# Swapping side chains on a nanobody against a Burkholderiales protein

The target was a Burkholderiales protein containing a regulator of ribonuclease activity B domain, and the sequence used may cover just one domain of it. The site spanned a helical stretch near the N-terminus, several strands and their neighboring loops.

Target sequence: MITRQDMVELFADMKQNAPWDSDKPLLWGYFFSDQDKAKLERAAPLLQARGYQVVGVFDSKPDSETPALWWLHVEKVEEHTVETLDVRNQEFYKFAEEQQIETYDGMDVGPAPK

The binder was a 123-residue nanobody, numbered here sequentially rather than by an antibody scheme.

Starting nanobody: QVQLVESGGGLVQAGGSLRLSCAASESISSFRFMGWFRQAPGPEREFVATIDMRFGETYYRNSVKGRFTISRDNAKNTVYLQMNNMKPEDTAVYYCAARPPIFSAGTGANWYWGQGTQVTVSS

Predicted starting complex, target first:
């Protein structure tokens, strides 16, 4: 479970190591996972309707003979603080529960594309 | 787990050039960012150059902009730092670093780090 303290540490790391300004709009990525690809495919348009760009649904281990863990990747250019990101994480935990998605557990951040 | 191995460090005269290489144990296209940091005695490790592996953009510390160039060779799983017009102030241990594309709770946005290679610029 992603905690507020995890977000404090993320922002500290960006301040020390990232070439971009954490106080500016950035490209934030958010990841959901489930063994059932169809759940993720149904969730994608719901997140798109909420203003996220859907990057895709992908298999985390495409060469495995066992059922793969699937990932839904959505993203949005936005500004965050520790507090707003923590609120977003709580909203996504609730969204995952409502859609019966196994996990919301992952993010990415980088400069907004030109 | 991920291993980064720097090479190409050494002694160079001021105004000279040196090229650092960083070989990765995994495909470098699997990272979100790769880059170079450096640490001189005393001060904290500082950013030198980074390449955005997804979008191809490069970023440089102001003091090296125009003199240093970061590049990659996906086929060789290698990232390079070409250092031209070197100055004594560039003397440091240079570290290759890579950041994963997805991070979760407890992992943060942690960079993987190489062991470093010494670069010394003499007057």

Every structure and outcome below came from prediction, with nothing measured at the bench. In each round, a script made swaps in the incumbent, the best design so far, and the variant was compared with it.

## Round 1: p.Arg54Leu, p.Tyr59Trp and p.Gly106Val

In the binder's CDR2, Arg54 formed a salt bridge with target Glu75, and Tyr59 rested on target Pro19 and Pro111. CDR3's Gly106 grazed target Asp6.

All told, the variant was predicted to bind far more weakly. It had no reliable placement on the target. Leucine cannot form a salt bridge, a plausible cost, but three simultaneous swaps left the cause open.

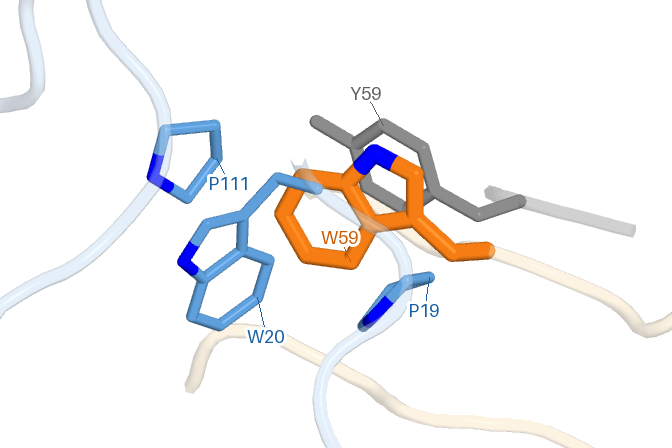
The p.Tyr59Trp swap beside target Pro19, Trp20 and Pro111, with the old side chain gray, the new one orange and target residues blue. Only one of the repeated predictions is pictured each time, with dashes for its possible hydrogen bonds; only those that persist from model to model count as bonds in the text.

## Round 2: p.Tyr59Trp and p.Asn110Tyr

Binder Tyr59 lay against the two target prolines, while CDR3's Asn110 had no lasting contact.

The variant's predicted affinity increased, and it became the incumbent. Trp59 kept both prolines and added target Trp20. Tyr110 hydrogen-bonded to the backbone of target Asp6 and lay along Glu9, Leu10 and Asp13. The larger side chains probably buried more surface, though neither could take sole credit.

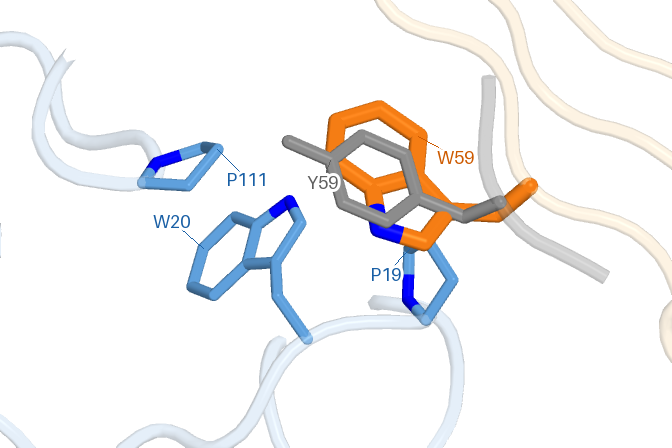
The p.Tyr59Trp swap with target Pro19, Trp20 and Pro111.

## Round 3: p.Arg54Ile, p.Arg99Trp and p.Tyr110Asp

Binder Arg54 paired with target Glu75. CDR3's Arg99 formed a salt bridge with target Asp108 and a hydrogen bond to the Val109 backbone, while Tyr110 lined the target's N-terminal helix.

In this variant, the modelled interaction was greatly weakened, leaving no trustworthy pose. Removing two positive charges and adding a negative one probably suited this acidic site poorly.

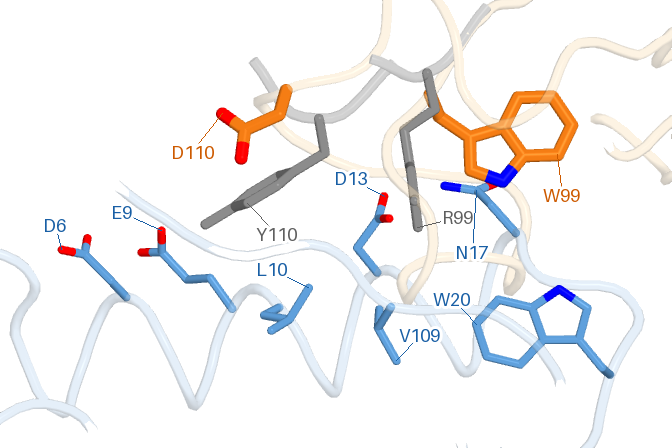
The p.Tyr110Asp and p.Arg99Trp swaps overlaid on the incumbent's pose, near target Asp6, Glu9, Leu10, Asp13 and Val109.

## Round 4: p.Phe33Leu, p.Pro101Thr and p.Ile102Val

CDR1's Phe33 sat against target Trp20, Gly110 and Pro111. In CDR3, Pro101 touched target Phe31 and Asp108, while Ile102 met target Leu10 and Met107, sharing a backbone hydrogen bond with the latter.

Upon these swaps, the complex was predicted to form much less readily. Leu33 retained only Trp20, which binder Trp59 no longer reached, and Thr101 merely brushed the target. Val102 shifted to target Phe31, Trp71, Asp105 and Gly106. Binder Arg32 and Arg99 picked up packing on target Gly110 and Val109, respectively, apparently too little to offset the losses.

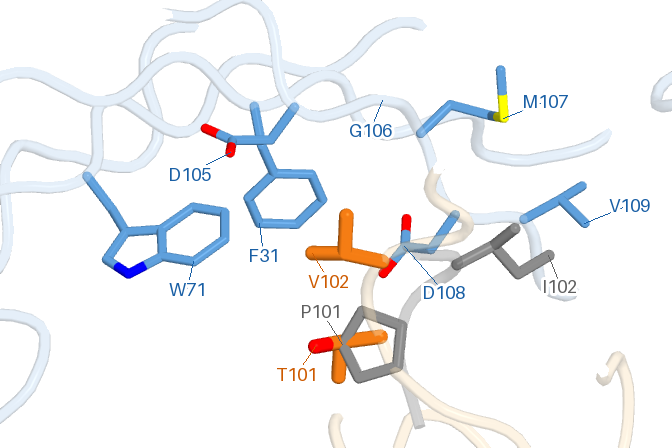
The p.Ile102Val and p.Pro101Thr swaps near target Phe31, Trp71, Met107 and Asp108.

## Round 5: p.Arg32Asn, p.Arg54Tyr and p.Phe103Leu

CDR1's Arg32 lay against target Asp108 and formed a salt bridge with it, and Arg54 paired with target Glu75. CDR3's Phe103 skimmed target Asp105, Gly106 and Met107.

The variant's predicted interaction lost much of the incumbent's strength, and its position was uncertain. The two missing salt bridges seemed likelier causes than the change to a light contact.

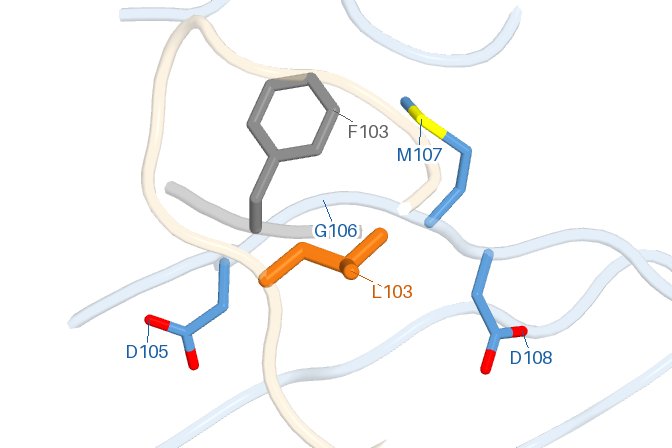
The p.Phe103Leu swap beside target Asp105, Gly106, Met107 and Asp108.

## Round 6: p.Phe33His, p.Glu57Asp and p.Tyr110Arg

Binder Phe33 covered the target's Trp20 patch, CDR2's Glu57 formed a salt bridge with target Lys114, and Tyr110 lay along the helix.

Overall, the variant was expected to bind far more weakly, and no dependable pose emerged. Histidine is more polar than phenylalanine and aspartate shorter than glutamate, but no single swap could be blamed.

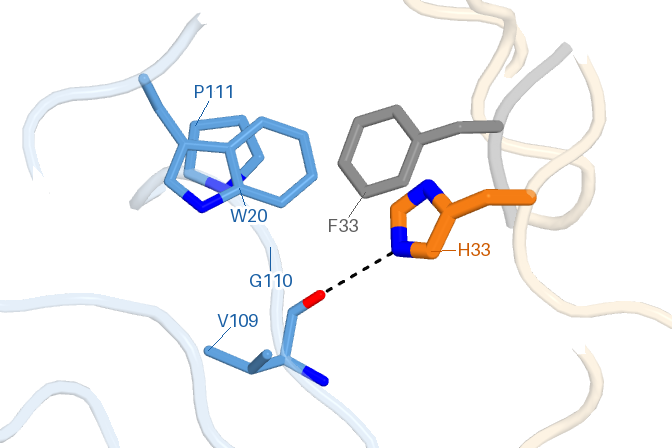
The p.Phe33His swap near target Trp20, Gly110 and Pro111.

## Round 7: p.Phe33Val

This swap alone replaced the binder ring touching target Trp20, Gly110 and Pro111.

The p.Phe33Val variant's computed affinity decreased sharply, and it found no convincing placement. Valine is hydrophobic but short, and probably could not span the patch as a flat ring did.

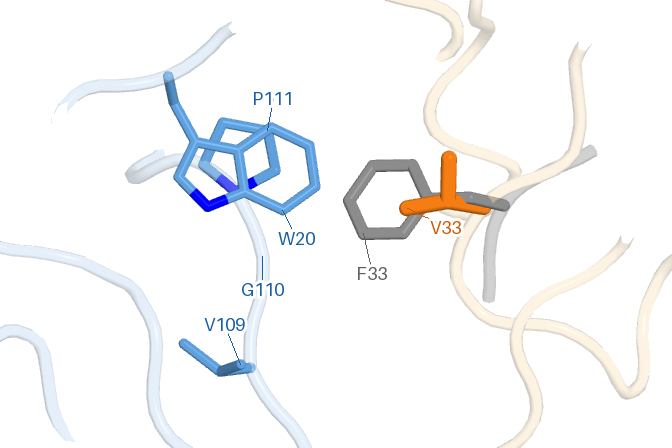
The p.Phe33Val swap near target Trp20, Gly110 and Pro111.

## Round 8: p.Arg32Trp

Binder Arg32 supplied both packing and an opposite charge to target Asp108.

In the p.Arg32Trp variant, the predicted interaction was severely weakened, with the pose left unresolved. Tryptophan offers ample surface but no positive charge, suggesting that bulk could not replace the salt bridge.

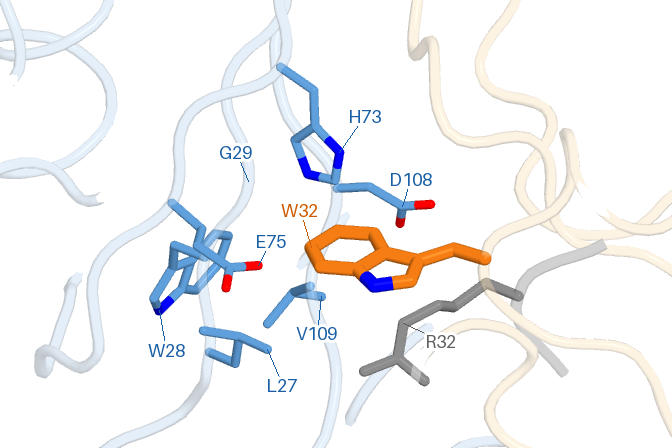
The p.Arg32Trp swap near target Leu27, His73, Glu75 and Asp108.

## Round 9: p.Ala105Tyr, p.Tyr110Arg and p.Trp111Arg

In the binder's CDR3, Ala105 touched target Met1 and Ile2, Tyr110 lined the helix, and Trp111 hydrogen-bonded to target Asp13 while resting on Asn17.

With these swaps, the modelled complex formed less readily. Tyr105 only grazed target Thr103 and Asp105, and Arg110 found no steady partner. Arg111 kept Asn17 and formed a salt bridge with Asp13, but target Asp108 lost its bridge to binder Arg99 and its packing with Arg32. One new charge pair apparently did not repay the wider disruption.

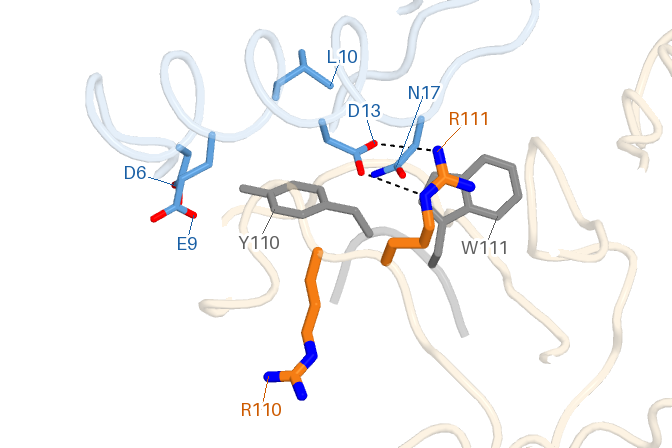
The p.Tyr110Arg and p.Trp111Arg swaps beside target Asp6, Glu9, Leu10, Asp13 and Asn17.

## Round 10: p.Phe33Tyr

This swap added a hydroxyl to the binder ring lying against target Trp20, Gly110 and Pro111.

The p.Phe33Tyr variant's interaction lost considerable predicted strength against the incumbent, and no credible pose remained. The hydroxyl may have lacked room or a hydrogen-bond partner. Together with valine's result, this suggested a patch selective for shape as well as hydrophobicity.

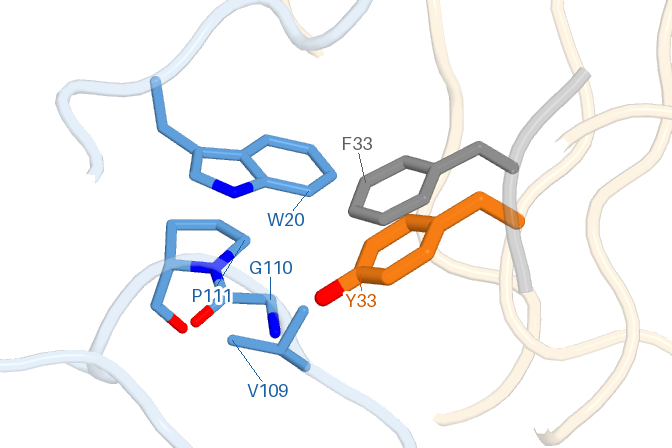
The p.Phe33Tyr swap beside target Trp20, Gly110 and Pro111.

## Round 11: p.Arg32Tyr

Here tyrosine replaced the binder's CDR1 arginine paired with target Asp108.

All told, the p.Arg32Tyr variant was predicted to bind much more weakly and could not be placed reliably. Tyrosine can donate a hydrogen bond but, like tryptophan and asparagine, is uncharged, again pointing to the salt bridge.

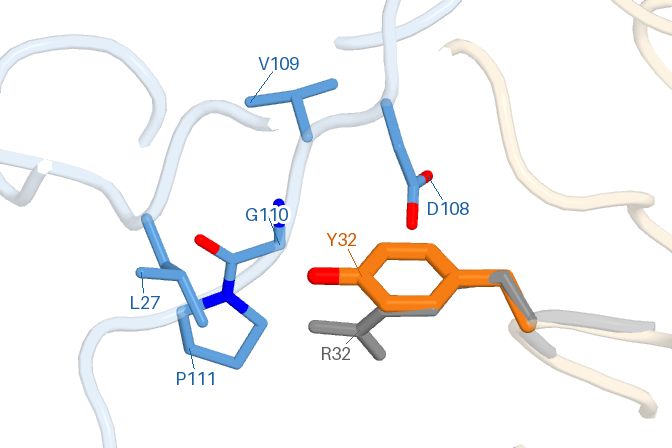
The p.Arg32Tyr swap overlaid on the incumbent's pose, near target Leu27, Asp108 and Val109.

## Round 12: p.Arg54Tyr

This time the binder arginine paired with target Glu75 was changed on its own.

The p.Arg54Tyr variant's expected affinity fell steeply, and its pose was uncertain. Losing this salt bridge could also explain the earlier variants with leucine, isoleucine or tyrosine here.

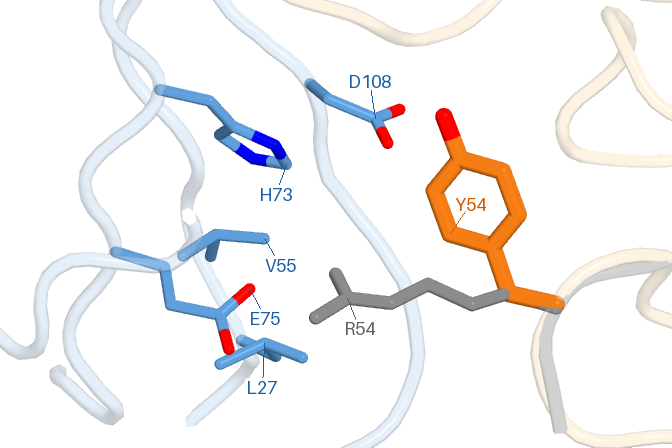
The p.Arg54Tyr swap overlaid on the incumbent's pose, near target Val55, His73 and Glu75.

## Round 13: p.Glu57Leu, p.Arg99Ile and p.Ile102Arg

Binder Glu57 paired with target Lys114, Arg99 held target Asp108 and Val109, and Ile102 touched target Leu10 and Met107.

In this variant, the computed interaction was greatly weakened, with no settled placement. Two salt-bridge partners had gone and a charge had entered a hydrophobic spot, any of which might have been costly.

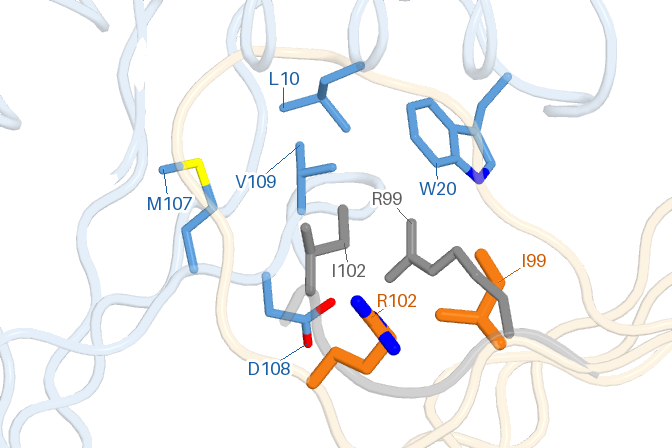
The p.Ile102Arg and p.Arg99Ile swaps overlaid on the incumbent's pose, near target Leu10, Met107, Asp108 and Val109.

## Round 14: p.Asp52Tyr, p.Arg54Asn and p.Tyr110Asn

CDR2's Asp52 brushed target Pro111, Arg54 paired with target Glu75, and Tyr110 lay on the helix.

Upon these swaps, the complex was predicted to form far less readily, and no reliable pose appeared. The result fitted a need for positive charge at binder position 54, although the other swaps may have contributed.

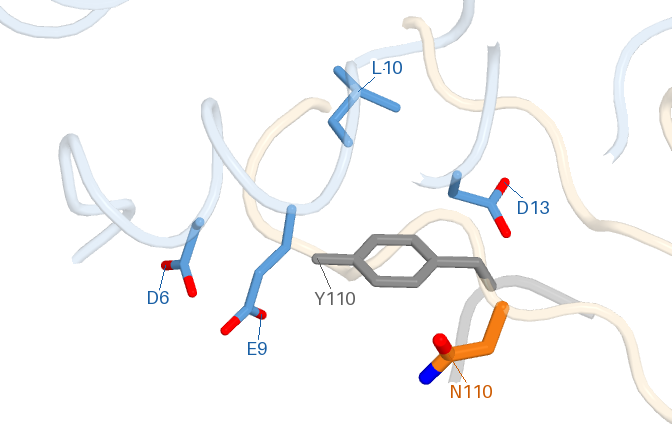
The p.Tyr110Asn swap overlaid on the incumbent's pose, beside target Asp6, Glu9, Leu10 and Asp13.

## Round 15: p.Ile102Phe and p.Tyr110Asn

Binder Ile102 touched target Leu10 and Met107, while Tyr110 contacted target Asp6, Glu9, Leu10 and Asp13.

The variant's modelled interaction roughly kept the strength of the incumbent, which stayed in place. Phe102 met target Phe31, Trp71, Asp105 and Met107, while Asn110 touched only Asp13. New aromatic packing may have balanced the loss, or Tyr110 may have mattered less than its contacts implied.

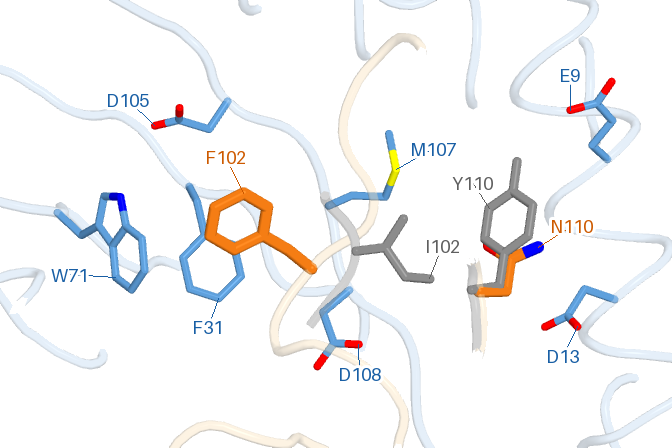
The p.Ile102Phe and p.Tyr110Asn swaps with target Asp13, Phe31, Trp71 and Met107.

## Round 16: p.Ser104Ala and p.Tyr110Arg

CDR3's Ser104 hydrogen-bonded to target Asp105, including backbone to backbone, and Tyr110 ran along the helix.

On balance, the variant was predicted to bind about as well, so the incumbent remained. Ala104 only grazed target Asp105, and Arg110 just reached target Asp13. The thinner contacts did not explain the tie, which suggested that neither original side chain was essential.

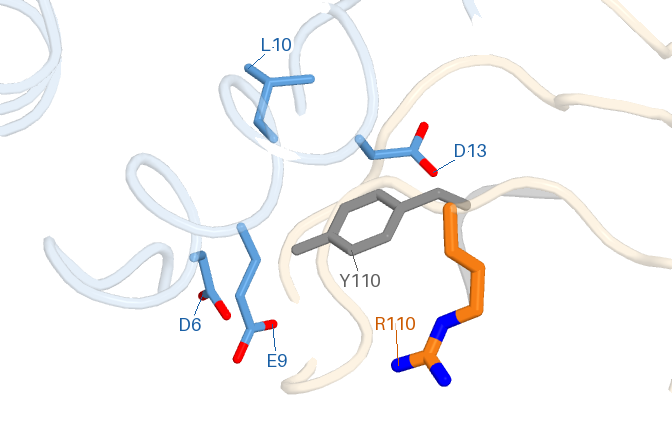
The p.Tyr110Arg swap beside target Asp6, Glu9, Leu10 and Asp13.

## Round 17: p.Arg99Ser and p.Phe103Val

Binder Arg99 held target Asp108 and the Val109 backbone, while Phe103 lightly touched target Asp105, Gly106 and Met107.

The variant's predicted affinity decreased. Val103 nestled against target Leu10 and Met107, with a backbone hydrogen bond to Met107. However, Ser99 made no lasting contact, and binder Arg32 stopped packing on Asp108. A looser hold on that aspartate was the likelier cause.

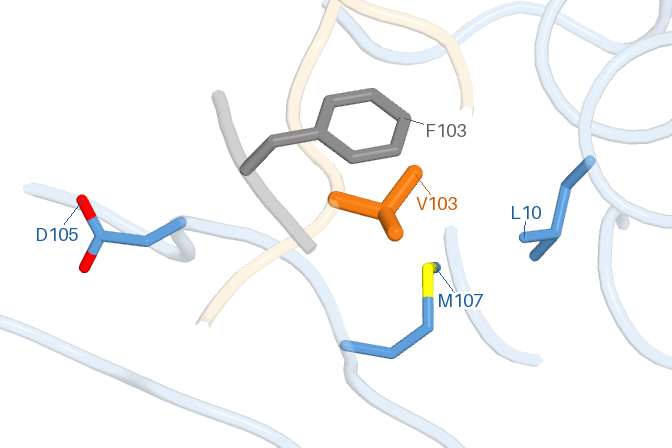
The p.Phe103Val swap near target Leu10, Asp105 and Met107.

## Round 18: p.Ala109Pro

In the incumbent, CDR3's Ala109 had no steady contact with the target.

In the p.Ala109Pro variant, the predicted interaction was strengthened, making it the new incumbent. Pro109 had no steady contact either, so direct packing did not explain the gain. Proline restricts the backbone and may have held the loop in a favorable shape.

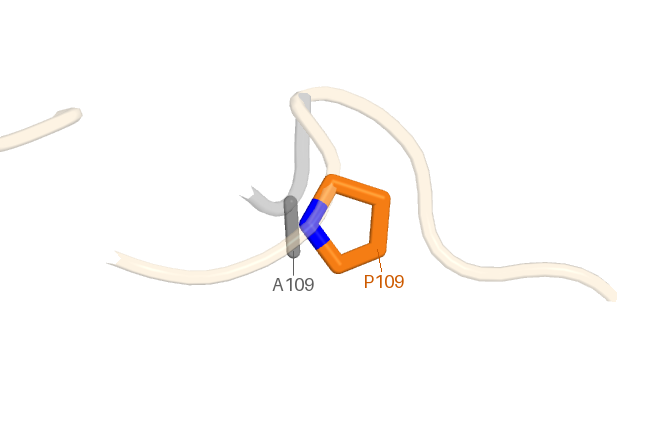
The p.Ala109Pro swap, with no target residue close enough to be drawn.

## Round 19: p.Pro101Arg, p.Ala105Pro and p.Thr107Ser

In the binder's CDR3, Pro101 now only skimmed target Phe31, Met107 and Asp108. Ala105 touched target Met1 and Ile2, and Thr107 had no regular partner.

Upon these swaps, the modelled complex formed more readily, and all three were kept. Pro105 settled against target Ile2, Asp6, Met7 and Met107, while Arg101 made only glancing contacts and Ser107 no steady ones. Binder Ile102 gained target Phe58, and Phe103 gained target Val109. A better-seated loop was a plausible reason, though no swap was tested alone.

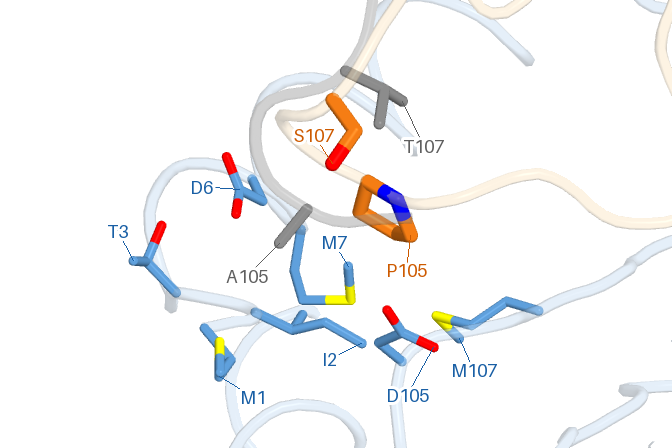
The p.Ala105Pro and p.Thr107Ser swaps near target Ile2, Asp6, Met7 and Met107.

## The resulting design

The round 19 variant was the best overall, with a confidently modelled interface and far stronger predicted binding than the start. It carried p.Tyr59Trp, p.Pro101Arg, p.Ala105Pro, p.Thr107Ser, p.Ala109Pro and p.Asn110Tyr.

Final nanobody: QVQLVESGGGLVQAGGSLRLSCAASESISSFRFMGWFRQAPGPEREFVATIDMRFGETWYRNSVKGRFTISRDNAKNTVYLQMNNMKPEDTAVYYCAARPRIFSPGSGPYWYWGQGTQVTVSS

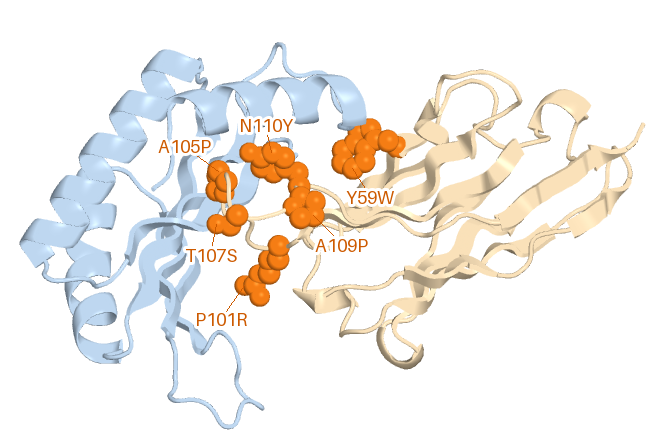
The whole final complex, with the target pale blue, the binder pale orange and side chains that differ from the start as orange spheres.

## What this target wants from a binder

The predictions favored arginines at binder positions 32 and 54, facing target Asp108 and Glu75, and phenylalanine at 33, against target Trp20, Gly110 and Pro111. Single swaps supported all three. Arg99, also facing Asp108, looked worth keeping, though it was only changed alongside other residues.

Around that core, the best model placed Trp59 on the target's Pro19, Trp20 and Pro111 patch, Ile102 against target Phe31, Phe58 and Trp71, and Phe103 against target Leu10 and Met107. These spots appeared to suit hydrophobic side chains. Proline was favored at binder position 109 and, with accompanying swaps, at 105, while 104 and 110 seemed more forgiving.

The predictions argued against trading those core arginines for neutral residues, shrinking Phe33 or making it more polar, and gaining new contacts at the expense of the hold on target Asp108.